# Substitutions in a minibinder against an actinomycete protein kinase

The target was a non-specific serine/threonine protein kinase from Actinomycetes, possibly a single domain of it.

Target sequence: MLTDSLTPSYYYGEPDQSWGPPGAPLAPGDTLASGYRIVDHLRRGSRLDVYDVWSEQRSCRCIAKTIRPERATDERAIAWLRNEGVLLTQLTHPHLLRGYEIVRTAEPERPALITETLPGHTLSYLIAELGRLRPVDAAVLGIQLCSALHYLHGHGWVHLDVKPSNVVEIGGRAVLLDLSLVCRIGEKSSAGTFDYLSPEQARGERMSPAADVWGLGVTLYEALSGTTPWASASHRERTEGGSRHYPQRDERAAPLRTHRRLPAALSRTVDECLTPDPKSRPSIADVSAKLVAWSGMDPRSIGA

Starting minibinder sequence: DEHLLKMYYIESGDFDADPAYAARKILRLYRAMRDIPPPRKYIIYILKKYGRHYPEYAEVYDKVMEEES

In silico complex, binder last:
Amino acid sequence: MLTDSLTPSYYYGEPDQSWGPPGAPLAPGDTLASGYRIVDHLRRGSRLDVYDVWSEQRSCRCIAKTIRPERATDERAIAWLRNEGVLLTQLTHPHLLRGYEIVRTAEPERPALITETLPGHTLSYLIAELGRLRPVDAAVLGIQLCSALHYLHGHGWVHLDVKPSNVVEIGGRAVLLDLSLVCRIGEKSSAGTFDYLSPEQARGERMSPAADVWGLGVTLYEALSGTTPWASASHRERTEGGSRHYPQRDERAAPLRTHRRLPAALSRTVDECLTPDPKSRPSIADVSAKLVAWSGMDPRSIGA
Amino acid sequence: DEHLLKMYYIESGDFDADPAYAARKILRLYRAMRDIPPPRKYIIYILKKYGRHYPEYAEVYDKVMEEES
Repeated sequence: MLTDSLTPSYYYGEPDQSWGPPGAPLAPGDTLASGYRIVDHLRRGSRLDVYDVWSEQRSCRCIAKTIRPERATDERAIAWLRNEGVLLTQLTHPHLLRGYEIVRTAEPERPALITETLPGHTLSYLIAELGRLRPVDAAVLGIQLCSALHYLHGHGWVHLDVKPSNVVEIGGRAVLLDLSLVCRIGEKSSAGTFDYLSPEQARGERMSPAADVWGLGVTLYEALSGTTPWASASHRERTEGGSRHYPQRDERAAPLRTHRRLPAALSRTVDECLTPDPKSRPSIADVSAKLVAWSGMDPRSIGA
Repeated sequence: DEHLLKMYYIESGDFDADPAYAARKILRLYRAMRDIPPPRKYIIYILKKYGRHYPEYAEVYDKVMEEES
């Protein structure tokens, strides 16, 4: 029996018109759930609220992610949040976000996913502030992301949304976020983010770990150059008439070296991640080995 | 540290799923942060990056650039 993951991105695109007016977010001091008090409301998305909370059990701050109150009967959002929660609580890796538990709120009752707090900056933020990373820092980040992706793939999942905004950096430790778009290896999907979609995702083909090698490649490309591969012209000009166009389906990425002079081994490793044919694309293990060989930053001999 | 958590969550969620909603959130965040020293560089970076793909972000970028001038 095939799972719901053959349905691409049902998490995306549903109209919001059937829901009531926005419910007020919980205020500082309110009880989210037994043992969790609100410290602050961090973000309101289309379906979810994100809170900074105090965990009495852990005696520390945590993050709580829950359904907006007016959407408490949104069965699809509930199912996706629970699925993300199952994965984050069962999958444990130093470079993957740690989920602690799913709890139930009161009034209205809905699931809330409790995760660790990551007091760092996204890679997207760092690229904006610094312009681009030092080569060794990008390589170490890449090695750590390869480690997380290897672990995820070994459990039968493809992330599908590897990008700078889904990576937080904390004192030299990268943490991969957001398992909301994962699919099982072999399932069809077109889920992801435009600039980071592999050609096979853009075609809605069956997913393999190679899709995450592509997203990693674009992520490192951006970290090292400050730009994504197809940012050379305004998308407004390219989308005249309103049609979506995915240049990664038909065009090779410009070599990373066109944007920045870098050691050949490093730039080639990143460029190889952007091989159009997923069967010819290097594996996560190959990418990791090449980054280690170039940087000398072998995780087997270093404590981080 | 509180502002770091809010910066962390600027990009999470709905960029591809609901660009109009996400762009409106970014505009509201930009305007709310005028009285708090925000990383304007990062907000402008996000709007410029996603404006290449979504007209909703491009419209907000134009508004932000008018307000910066």

All structures and changes in binding described here were computed, and none was confirmed by experiment.

## The loop after helix 1

Step 1 introduced F15H, in the loop following the binder's first helix, and was predicted to strengthen binding. Phe15 had held no consistent contact with the target, whereas His15 rested against target Tyr12 and Leu181. The binder also shifted, and its neighbouring Asp16 came to lie against target Gly45 and to hydrogen-bond with the backbone of target Ser46. The smaller, more polar ring may have let the whole loop settle onto the kinase. This variant became the parent sequence, the basis for further substitutions.

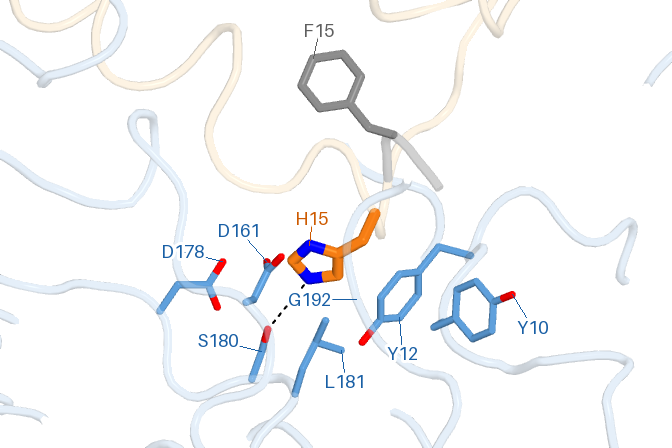
The F15H site, with the old side chain in gray, the new one in orange and target residues, including Tyr12, Asp161 and Leu181, in blue. The close-ups each come from a single predicted structure, whose polar contacts are dashed; the description keeps to bonds found in a majority of the models.

In step 2, D16A was predicted to weaken binding. In the parent, Asp16 touched target Gly45 and formed hydrogen bonds with target Ser46 and the backbone of target Arg47. The alanine variant could not be placed reliably on the target, so its contacts were unknown. A methyl group cannot accept hydrogen bonds as a carboxylate does, which offered a plausible reason for the loss.

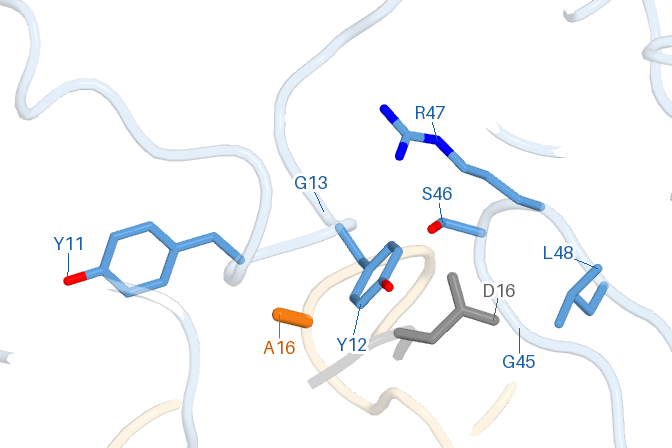
D16A, with the variant superimposed on the earlier design's pose, near target Gly45, Ser46 and Arg47.

Step 3 tried D16G at the same position, and this too was predicted to be deleterious. Again the model gave no trustworthy arrangement of the complex. Glycine and alanine both retain a backbone able to pair with target Ser46, so the two results suggested that the aspartate side chain itself helped secure the loop. Asp16 was kept.

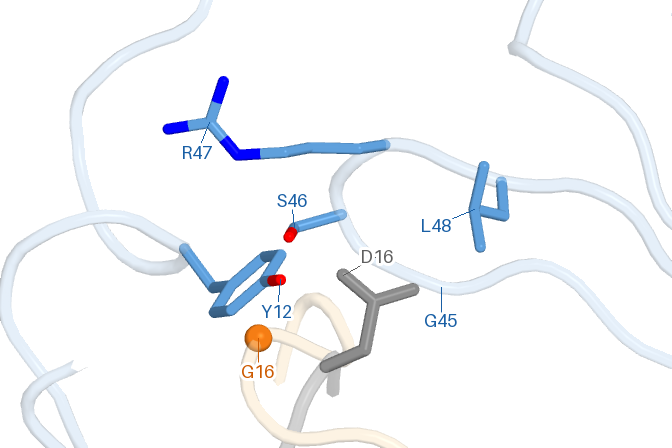
D16G beside target Gly45, Ser46 and Arg47.

## Facing target Ser124 and Tyr125

The substitution in step 4, P38W in the loop before binder helix 3, was predicted to be neutral. Pro38 had leaned on target Tyr125 and Glu129, while the much larger tryptophan found no lasting partner. The proline's contacts therefore seemed to contribute little, and the added bulk brought nothing in their place. The parent sequence was unchanged.

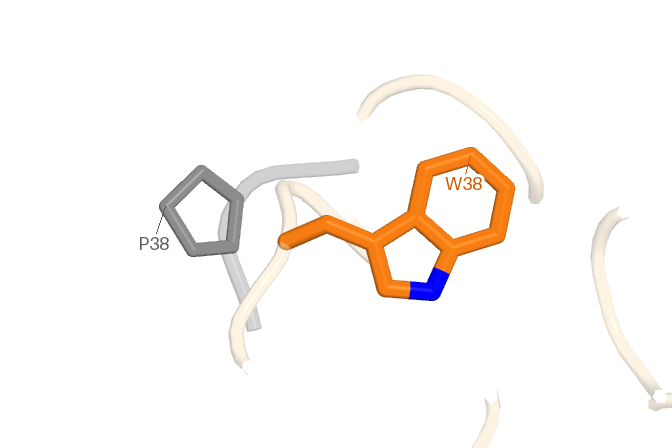
P38W, with the old binder superimposed on the new pose and no target residue near enough to be drawn.

With E11I in helix 1, step 5, the modelled interaction got weaker. Glu11 had hydrogen-bonded to target Ser124 and lain against target Ser165, but isoleucine engaged neither. Binder Leu4 also lost contact with target His121, and binder Asp18 lost a salt bridge to target Arg68. A branched hydrocarbon was probably a poor match for these serine hydroxyls, and Glu11 stayed.

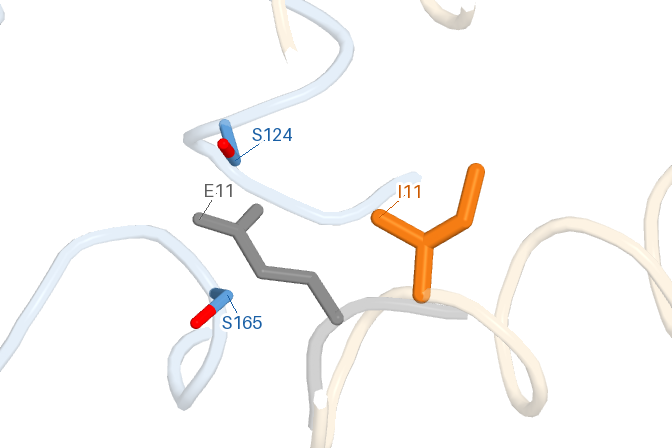
E11I with target Ser124 and Ser165.

## Loop positions near target Lys163

Step 6 made H15Y, and the variant was predicted to bind more weakly. Tyr15 formed a hydrogen bond to target Lys163 but gave up the histidine's packing against target Tyr12 and Leu181. The binder moved, and its Asp16 lost contact with target Gly45 and the Ser46 backbone. Both phenylalanine and tyrosine had now fared worse than histidine, suggesting that a compact ring seated this loop better than a six-membered one. His15 was retained.

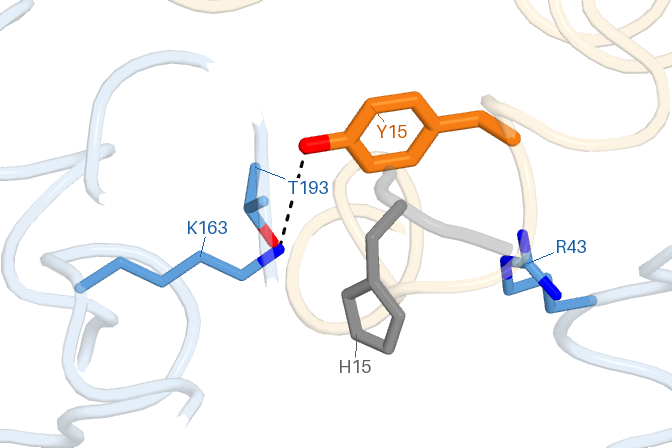
H15Y, with the old binder superimposed on the new pose, near target Arg43, Lys163 and Thr193.

Step 7 made D14E, one position earlier in the loop, and the variant was predicted to bind much more tightly. Local contacts did not explain this: Asp14 had only grazed target Lys163, Thr193 and Phe194, and Glu14 merely brushed Lys163 and Thr193.

The clearer differences lay in helix 1. Binder Tyr8 gained a hydrogen bond to target His121 and packing with target Tyr125, while binder Lys6 reached target Leu42. Some contacts disappeared, including that of binder Met7 with target Tyr125. The longer side chain may thus have acted indirectly, through the seating of the helix. D14E was carried into the parent sequence.

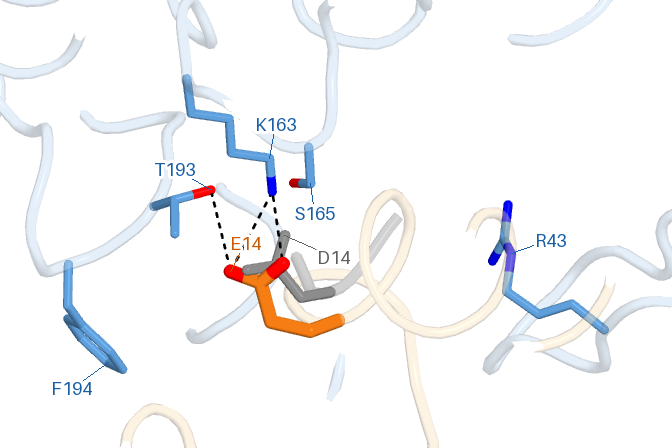
D14E among target residues including Lys163, Thr193 and Phe194.

## Along helix 1

Step 8 combined L4Y and Y8M, which together were predicted to leave binding about the same. The binder repositioned, and its residue 4 exchanged target Tyr125 for Pro119. Met8 lacked the tyrosine's hydrogen bond to target His121 but nestled among target Leu118, Gly120, Thr122 and Val168, a partly nonpolar surface suited to a flexible, hydrophobic side chain. Gains and losses may have cancelled, although this step alone could not separate them. Neither substitution was adopted.

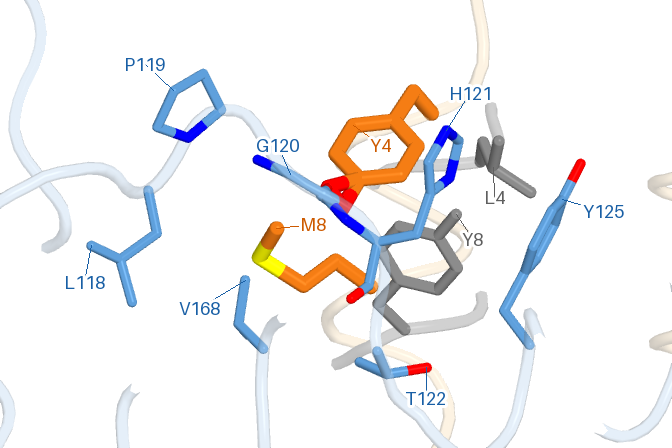
L4Y and Y8M with target Leu118, Pro119, His121, Thr122, Tyr125 and Val168.

E11D, in step 9, was predicted to be strongly deleterious. Asp11 kept the hydrogen bond to target Ser124 and the contact with target Ser165, even adding a backbone hydrogen bond to the latter. However, the binder shifted, its Tyr8 lost the hydrogen bond to target His121, and its Lys6 left target Leu42. One reading was that the shorter acid could reach the serines only by displacing the helix. Together with E11I, this suggested that both polarity and length mattered, and the parent kept Glu11.

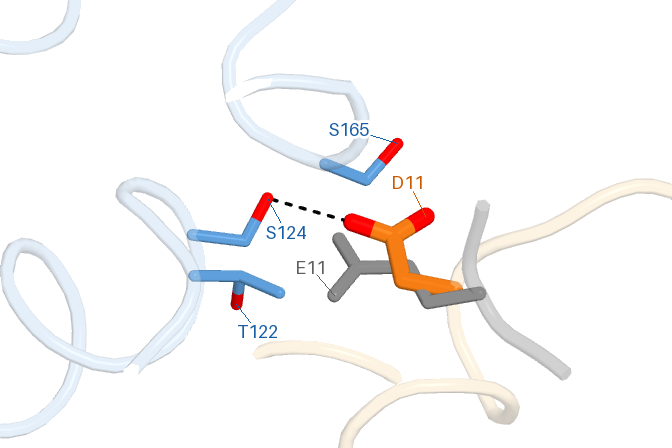
E11D beside target Thr122, Ser124 and Ser165.

## Around the target helix bearing Tyr125 and Glu129

Step 10 paired G13A, at the end of binder helix 1, with Y42F in helix 3, and the modelled interaction got much weaker. Ala13 pressed against target Arg43, which the glycine had scarcely reached. Phe42 preserved the packing with target Ser124, Tyr125 and Ala128 but lost the tyrosine's backbone hydrogen bond with target Glu129. Binder Tyr8 also lost its hydrogen bond to target His121. Crowding at position 13 or the missing hydroxyl at position 42 could have been responsible, but neither substitution was tested alone. Both were dropped.

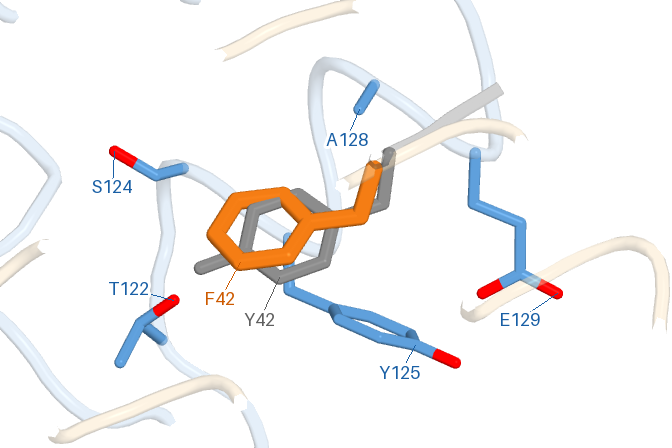
Y42F facing target Ser124, Tyr125, Ala128 and Glu129.

In step 11, P39Y in the loop before helix 3 was predicted to weaken binding. Pro39 had only skimmed target Tyr125 and Glu129, and Tyr39 made fuller contact with Tyr125. Yet the binder moved, separating its Leu4 from target Tyr125 and its Tyr8 from target His121. The local gain seemed to come at the expense of helix 1, and Pro39 remained.

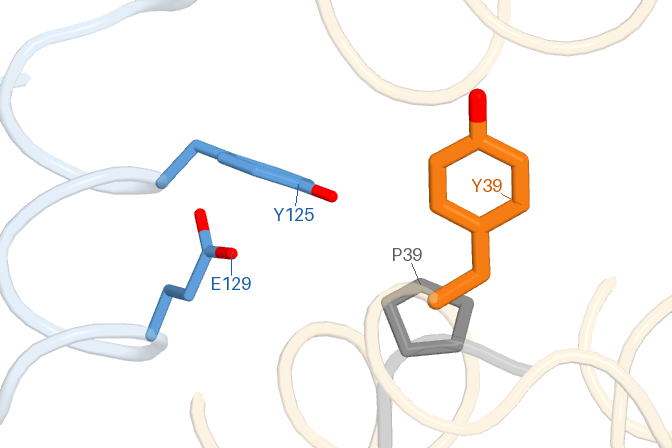
P39Y near target Tyr125 and Glu129.

Step 12 tested L4Y alone, giving a variant predicted to bind far more weakly. As in step 8, Tyr4 lay against target Pro119 instead of Tyr125. Binder Tyr8 lost its hydrogen bond and packing with target His121 and met target Val168 and Leu177 instead. Because steps 8 and 12 shared a parent, their comparison implied that Y8M had offset the cost of L4Y, perhaps because methionine adapted more easily to a bulky neighbour one helical turn away. The parent sequence kept Leu4.

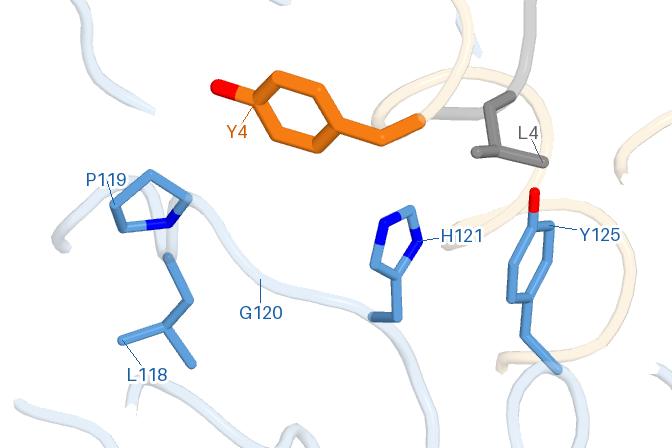
L4Y with target Pro119, His121 and Tyr125.

## Helix 1 and its adjoining loop

Step 13 brought together M7I in helix 1 and E14A in the loop, a pair predicted to be highly beneficial. Neither Met7 nor Ile7 had a persistent target contact, and Ala14 only brushed target Phe194, where Glu14 had brushed Lys163 and Thr193. Elsewhere, binder Lys6, Pro39 and Tyr50 gained packing with target Asp40, Tyr125 and Phe194, respectively, while binder His15 lost a hydrogen bond to target Asp161.

The contacts of the substituted residues did not account for so large a change, and the credit could not be assigned to either one. The result did indicate that an acid was not essential at position 14. Both substitutions entered the parent sequence.

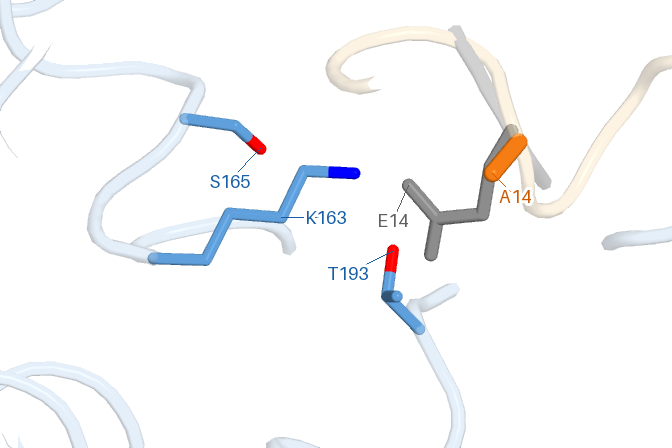
E14A near target Lys163, Ser165 and Thr193.

Step 14 applied L4Y and E11D to this new parent and was predicted to weaken binding. This time Tyr4 stayed against target Tyr125, and Asp11 preserved the contacts with target Ser124 and Ser165, so the immediate surroundings offered little explanation. Farther away, binder Glu2 lost a salt bridge to target Arg61, and binder Pro39 and Tyr50 lost their recently gained packing. The direction agreed with the earlier single substitutions, although their shares here were unknown. Neither was kept.

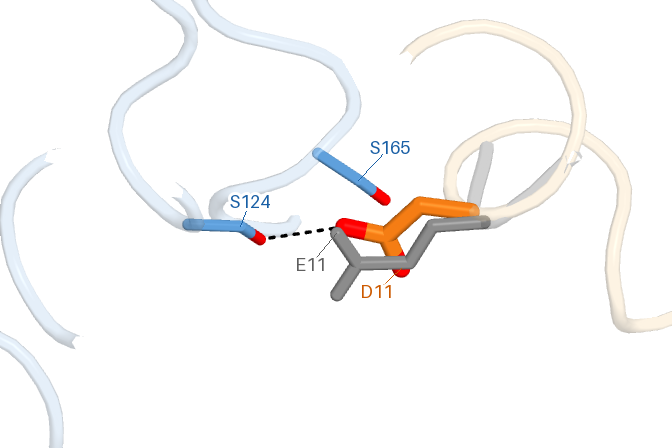
E11D with target Ser124 and Ser165.

## The whole interface

The best design came from step 13 and was predicted to bind much more tightly than the starting sequence, from which it differed by M7I, D14A and F15H.

Final minibinder sequence: DEHLLKIYYIESGAHDADPAYAARKILRLYRAMRDIPPPRKYIIYILKKYGRHYPEYAEVYDKVMEEES

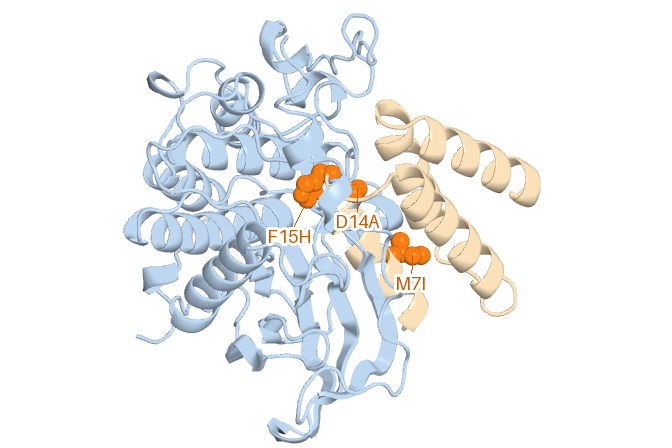
The final complex, with the target in pale blue, the binder in pale orange and the side chains that differ from the start as orange spheres.

In binder helix 1, the predictions favored leucine at position 4 against target Tyr125, tyrosine at position 8 bonded to target His121, and the full reach of glutamate at position 11 toward target Ser124. In the following loop they favored a compact, polar ring at position 15, where histidine ended up hydrogen-bonded to target Lys163 and Thr193, and aspartate at position 16 to hold target Ser46. Ile7 and Ala14 were favored as a pair despite little direct contact.

Other modelled contacts were never varied. Binder Leu5 and Tyr9 covered target Leu42, and binder Lys6, Lys49 and Arg52 supplied positive charges opposite target Asp40, Glu222 and Asp195, respectively.

The predictions disfavored stripping the side chain from binder position 16, phenylalanine or tyrosine at 15, a shorter or nonpolar residue at 11, tyrosine at 39, tyrosine at 4 alongside Tyr8, and G13A combined with Y42F. Overall, they favored side chains that left helix 1 and its loop well seated over those that added a local contact while disturbing them.